Side-chain swaps in a minibinder against an HNH endonuclease

The target is an HNH endonuclease from Paenibacillus.

Target sequence: MSAFGFHPVQKPKHKRNKPTAKQRGLISKDVYAAAMERSGGRCERCGKAGELQCAHLLRRWQIEGETMVNDVAMLCGPSVNSGTCHHYVDYTKEGKQWGYDFRERLYGR

Starting binder sequence: LKEMIEEYFNEKEIKAFSEILRRFEQSDEELDYDEYEKRIYEYFDENGLMTFAAEDRLFDFFDKYEDELDDFFDEINEKKKNQ

The two are predicted to dock like this:
């Protein structure tokens, strides 16, 4: 380490061993691939093939562990364009409820 | 801690952080990083502050300052025990 440091005590690098909300909301490569396979390459709401996005079925801050395949769906996008299913799920009350209901089906509830 | 919060949030959003901390300081409960984060998200949601942009800023803030927040609550909780 530098011979001229004036701060001899360094903070522990990682005291906490739980993921942050940002980390809980990440969609891993494995989750993306599993969701795409489940979808058959089509939007899981409307059935259309096209430019699909992997969308959270609940708000990301509500995820208590890591994001799992049953927390997401492949939906037509982008989310900013009205008329896509990703937009529907993200920006409408009815779409959010559809997302919760679909997730419950995926978990067999 | 205040300077870190002001980097990410506007005046209304900063109020959430101070209010949750005030409630903690006026009680016997302990508050840690995870509980503080949860209560901040809940406050944002309940008070009409939870846009997608705000959610992203919260994610970035808590991720970037994870160690600082953890240390902060360890220090405060220790001080409360010594009273």
């Amino acid at each position: 380490m530098s011979a001229f440091g004036f701060h001899p005590v360094q903070k522990p690098k990682h005291k906490r061993n739980k993921p942050t909300a940002k980390q809980r909301g990440l969609i891993s490569k494995d989750v993306y691939a599993a969701a795409m396979e489940r979808s058959g390459g089509r939007c899981e709401r409307c059935g259309k093939a096209g430019e699909l996005q992997c969308a959270h079925l609940l708000r990301r801050w509500q995820i208590e562990g890591e994001t799992m395949v049953n927390d997401v769906a492949m939906l037509c996008g982008p989310s900013v364009n009205s008329g896509t299913c990703h937009h529907y799920v993200d920006y409408t009350k009815e779409g959010k409820q559809w997302g919760y209901d679909f997730r419950e089906r995926l978990y067999g509830r | 801690l205040k300077e870190m919060i002001e980097e990410y949030f506007n005046e209304k959003e900063i109020k959430a952080f101070s209010e949750i901390l005030r409630r903690f300081e006026q009680s016997d409960e302990e508050l840690d990083y995870d509980e503080y984060e949860k209560r901040i998200y809940e406050y944002f949601d309940e008070n009409g502050l939870m846009t997608f942009a705000a959610e992203d800023r919260l994610f970035d803030f808590f991720d970037k300052y994870e160690d600082e927040l953890d240390d902060f609550f360890d220090e405060i909780n220790e001080k409360k025990k010594n009273q």

All structures and outcomes here come from computation, not from laboratory measurement.

Engagement of the target by the F59W variant is predicted to wane relative to the starting design, the first baseline. F59, on binder helix 4, rests against target A21, K22, R60 and W61. With tryptophan the binder cannot be placed reliably, which suggests that the larger ring does not fit there.

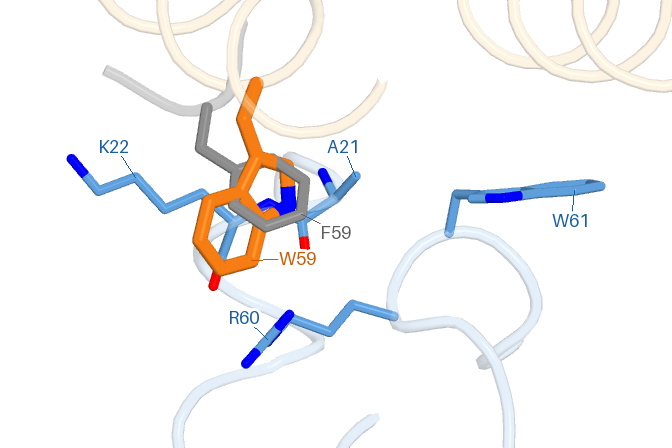
F59W beside target A21, K22, R60 and W61, with the old side chain gray, the new one orange and target residues blue. Only one of the repeated predictions is pictured each time, with dashes for its possible hydrogen bonds; only those that persist from model to model count as bonds in the text.

With F59E, modelled binding drops, and again no dependable pose emerges. Although target K22 and R60 are positively charged, a carboxylate probably cannot replace nonpolar contact with A21, W61 and the hydrocarbon stems of those basic side chains. The baseline stays.

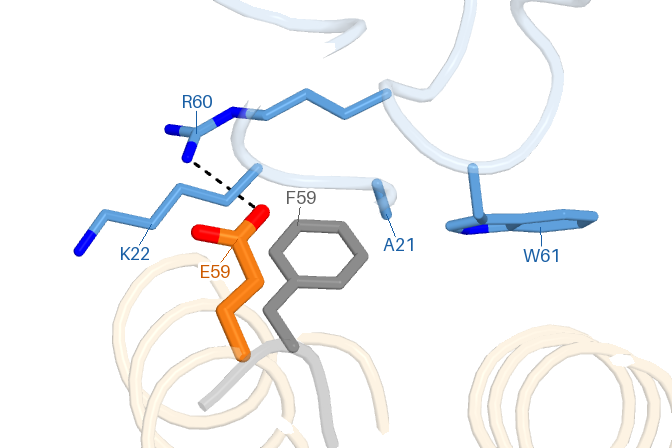
F59E with target A21, K22, R60 and W61.

F59I is predicted to be a strongly affinity-enhancing swap and gives the new baseline. Isoleucine keeps contact with target K22, R60 and W61 but not A21, while binder Y41 leaves target A21 and binder D71 loses its salt bridge to target K15. Added contacts therefore do not explain the gain; a smaller hydrophobic side chain may simply fit more comfortably.

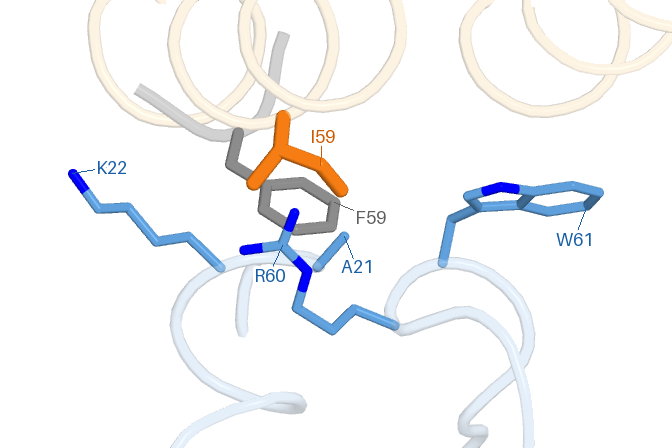
F59I with target A21, K22, R60 and W61.

D70E is expected to leave the strength of the complex about unchanged and is not kept. Either acid at this helix 4 position lies against target R16, and binder D34 picks up packing with the same arginine. The site appears to tolerate an extra methylene without profiting from it.

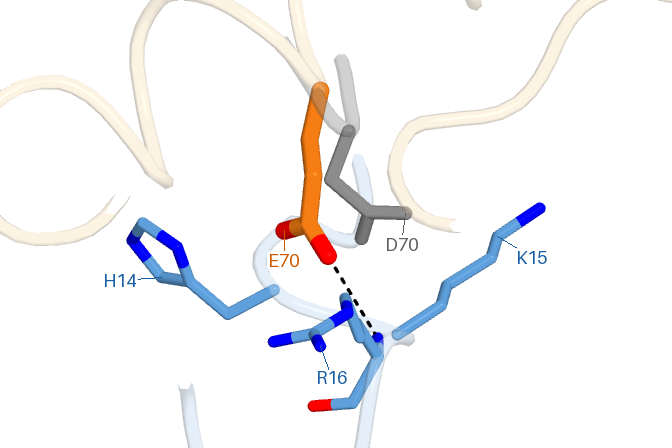
D70E with target H14, K15 and R16.

Predicted engagement of the target weakens in the E37V variant, so E37 stays. This helix 3 glutamate only grazes target A21, and valine makes no lasting contact. Binder Y41, E42 and D45 gain packing on the target, but binder D60 loses its salt bridge to target K22 and binder D63 its hydrogen bond and packing with target T20. The cost may thus arise indirectly, on helix 4.

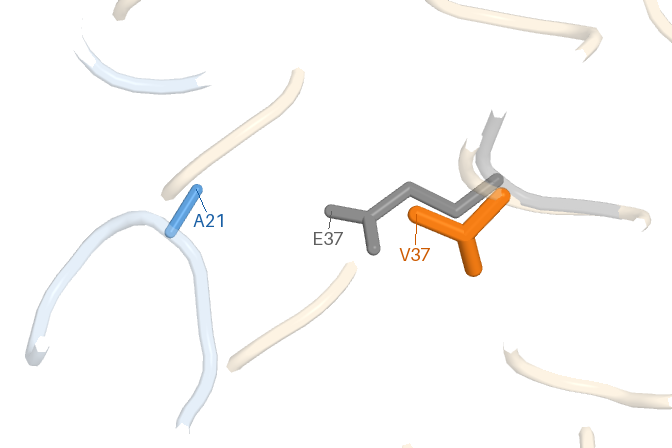
E37V with target A21.

With D34Q, computed binding falls sharply, and the swap is discarded. D34 on binder helix 3 forms a salt bridge with target R16, whereas the glutamine variant has no well-defined bound arrangement. Losing the charge is a plausible cause, although glutamine is also longer, and this variant cannot separate the two effects.

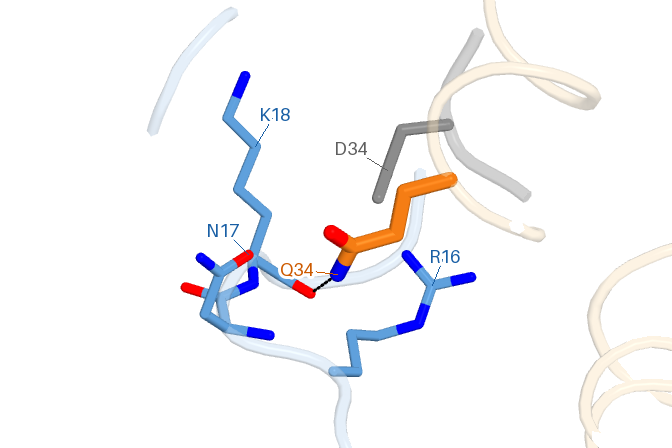
D34Q with target R16, N17 and K18.

In the modelled complex, Y41M is an affinity-enhancing swap, and it joins F59I in the baseline. Both side chains reach from binder helix 3 to target W61, but with methionine, binder E37 gains a salt bridge to target R24. A flexible nonpolar chain may cover the indole while letting the helix settle into better charge pairing.

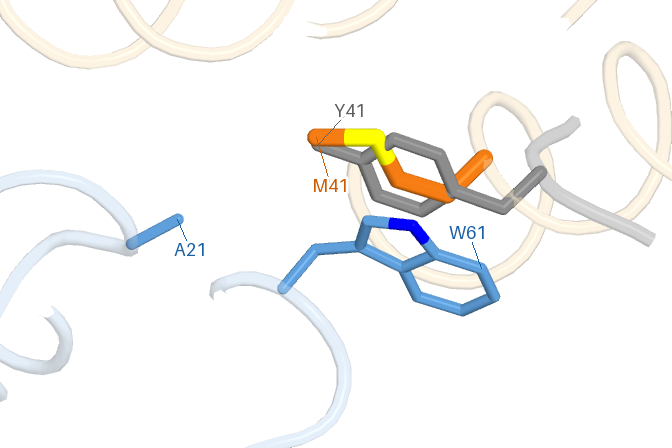
Y41M with target A21 and W61.

Y33F is expected to weaken the complex and is not carried forward. Y33 on binder helix 3 leans on target R16; phenylalanine keeps that contact and adds target T20, while binder F52 loses target Y91. The hydroxyl has no evident hydrogen-bond partner on the target, so the local contacts do not explain the loss.

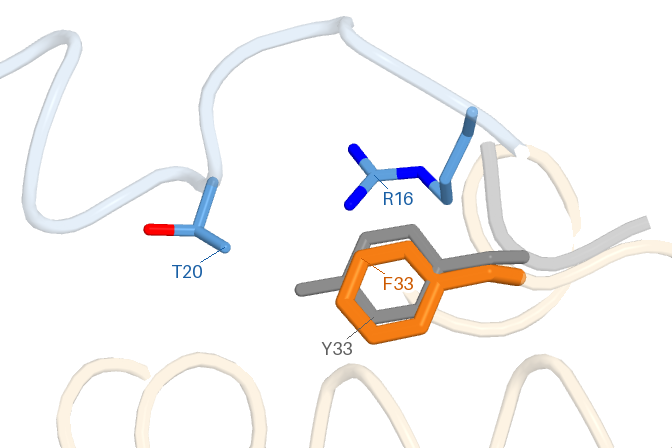
Y33F with target R16 and T20.

Engagement by the G48D variant is predicted to intensify, and the swap enters the baseline. Neither residue at this binder loop position holds a contact with the target. Nearby, however, binder M50 now meets target R59, and binder E55 gains a hydrogen bond to the backbone of target W61. Replacing glycine may restrain the loop, and the added negative charge may suit this basic surface.

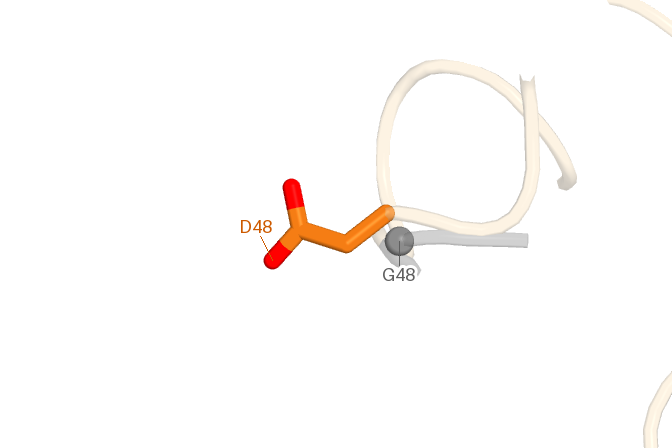
G48D, with no target residue near enough to be drawn.

With D34E, modelled binding drops steeply, and D34 is retained. Glutamate preserves the salt bridge to target R16, packs against it and adds a hydrogen bond to the backbone of target N17. Elsewhere, binder E55 trades its salt bridge with target R59 for one with R60, while binder D60 and D63 lose their polar links to target K22 and T20. Together with D34Q, this suggests that the short reach of aspartate matters and charge alone is insufficient.

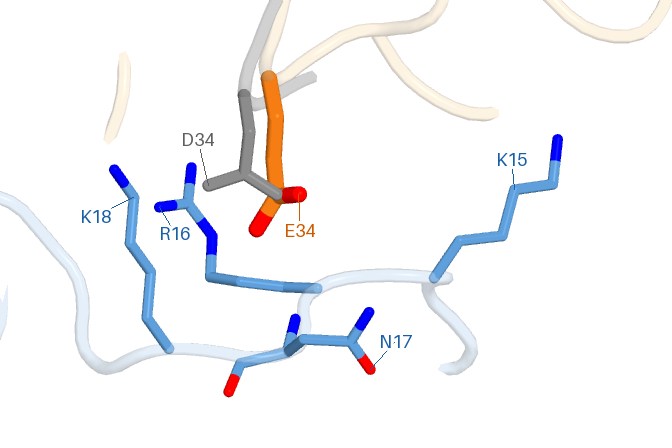
D34E with target K15, R16, N17 and K18.

The reversion M41Y is computed to be a strongly affinity-reducing swap, so methionine stays. Tyrosine still touches target W61, but the salt bridge from binder E37 to target R24 disappears, as does the packing of binder E42 and M50 on target W61 and R59, respectively. This mirrors Y41M and supports the idea that the rigid ring hinders neighboring contacts.

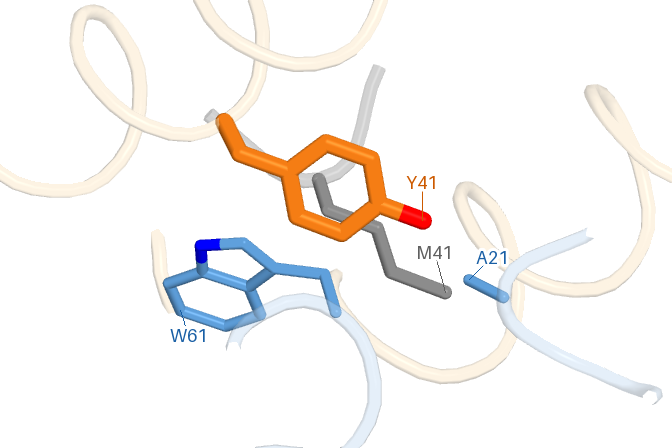
M41Y with target A21 and W61.

D71L is expected to leave the complex about as stable as before and is not adopted. On binder helix 4, a salt bridge to target K15 gives way to leucine packing against target K11. Either the new contact compensates, or the original ion pair contributes little.

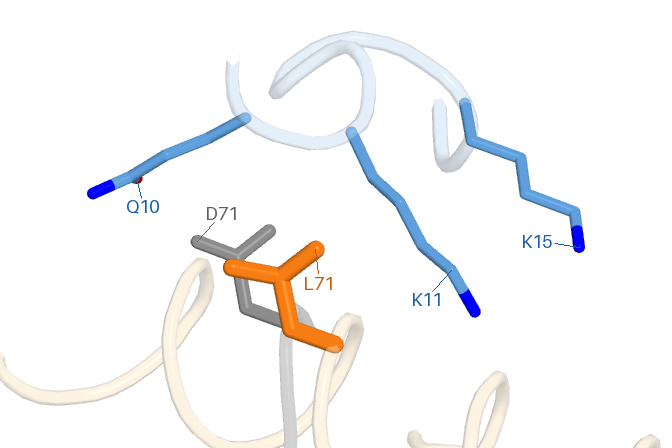
D71L with target Q10, K11 and K15.

Predicted engagement persists essentially unchanged in the D63Q variant, and the baseline stands. Glutamine on helix 4 reproduces the hydrogen bond to target T20 and the packing on T20 and K22, so charge seems dispensable here. New contacts from binder D34, E37 and D45 may offset the salt bridges lost by binder E55 and D71.

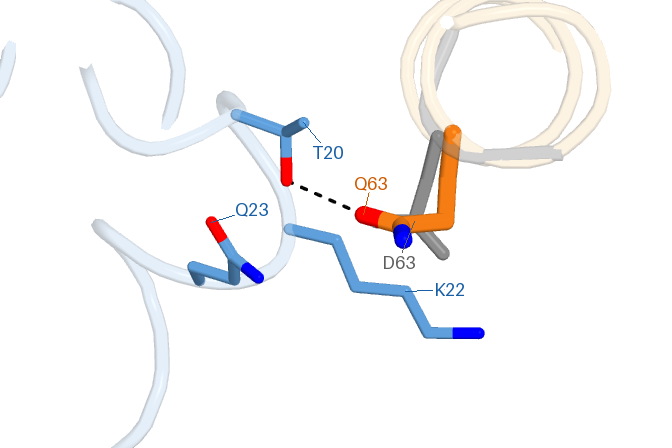
D63Q with target T20, K22 and Q23.

With E55P, computed binding declines, and the swap is dropped. E55 on binder helix 4 lies against target R59 and W61, pairs with the charge of R59 and accepts hydrogen bonds from the backbone of R60 and W61. Proline retains only the W61 packing. The missing carboxylate probably accounts for the decline despite a new salt bridge from binder D45 to target R59, though proline may also disturb the helix.

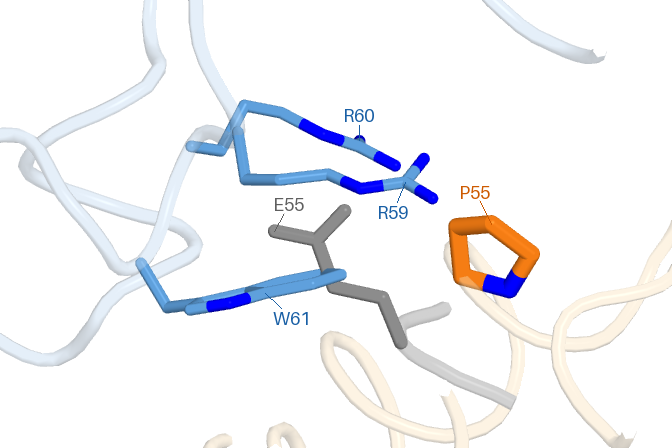
E55P with target R59, R60 and W61.

For the bound minibinder, M41E is predicted to be a strongly affinity-reducing swap and is not kept. Glutamate still contacts target W61 and adds packing and a salt bridge with target R59, but the binder shifts. Its loop gains hydrogen bonds to target D90 and K96, while binder E37, E42 and F52 lose target R24, W61 and Y91, respectively. A charge here may draw the binder out of a more favorable position.

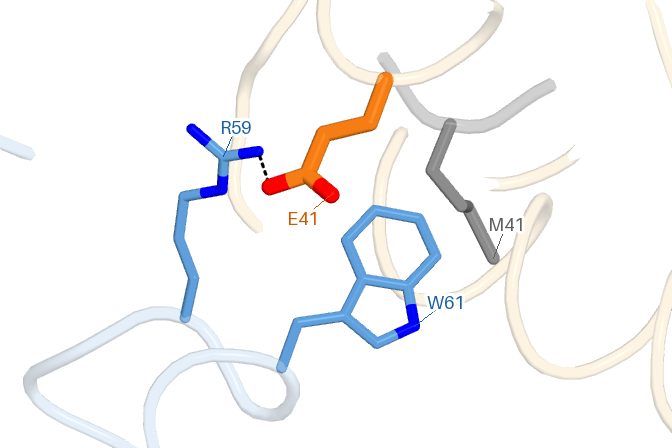
M41E with target R59 and W61.

F52Y is expected to weaken the complex, so F52 remains. Both rings reach from binder helix 4 to target D90 and Y91. With tyrosine, binder D45 gains a salt bridge to target R59, but binder M50 leaves that arginine and binder E55 loses its hydrogen bonds to the target backbone. Accommodating the hydroxyl may displace these neighbors.

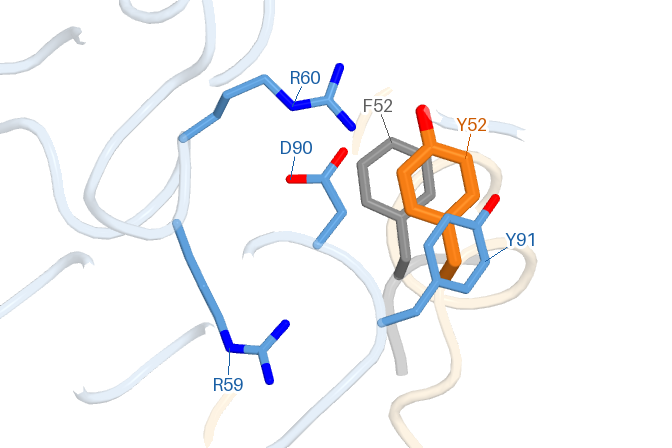
F52Y with target R59, R60, D90 and Y91.

Engagement by the T51V variant is predicted to wane, leaving the baseline as it is. T51 in the binder loop only brushes target R59, and valine has no persistent contact. Binder D45 and E55 gain salt bridges, yet binder F52 loses target D90 and Y91, and E55 its hydrogen bond to the backbone of target W61. Since valine resembles threonine in shape, the hydroxyl may help organize the start of helix 4.

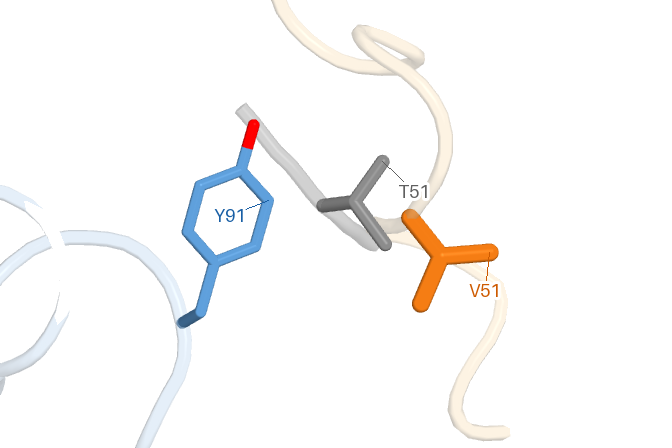
T51V with target Y91, the old binder superimposed on the new pose.

The best design carries F59I, Y41M and G48D, and is predicted to bind far better than the starting design, with a confidently modelled interface.

Final binder sequence: LKEMIEEYFNEKEIKAFSEILRRFEQSDEELDYDEYEKRIMEYFDENDLMTFAAEDRLIDFFDKYEDELDDFFDEINEKKKNQ

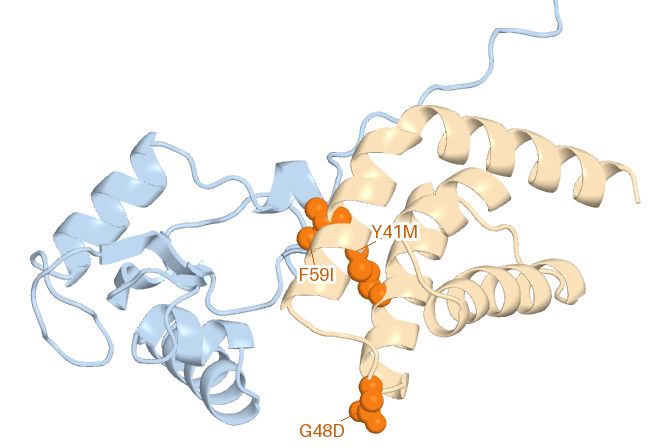
The final complex, with the target pale blue, the binder pale orange and side chains that differ from the start as orange spheres.

The predictions favor an acidic binder face with well-fitted nonpolar contacts around target A21, K22 and R59 to W61. On the binder, they prefer compact isoleucine at 59 and flexible methionine at 41 over the aromatic or acidic alternatives tried, and phenylalanine over tyrosine at 52, against target D90 and Y91. They also favor a short aspartate at binder position 34 for target R16, glutamate at 37 for target R24, and glutamate at 55 for target R59 and the adjoining backbone. Binder D56, D60 and E66 supply further salt bridges but are untested.

Binder D48 and T51 are preferred despite making little or no direct contact, and Y33 is preferred to phenylalanine, whereas positions 63, 70 and 71 each tolerate the one swap tried. The predictions argue against lengthening residue 34, placing proline at 55, or judging a swap by a new local contact alone, since such gains often accompany losses elsewhere in the interface.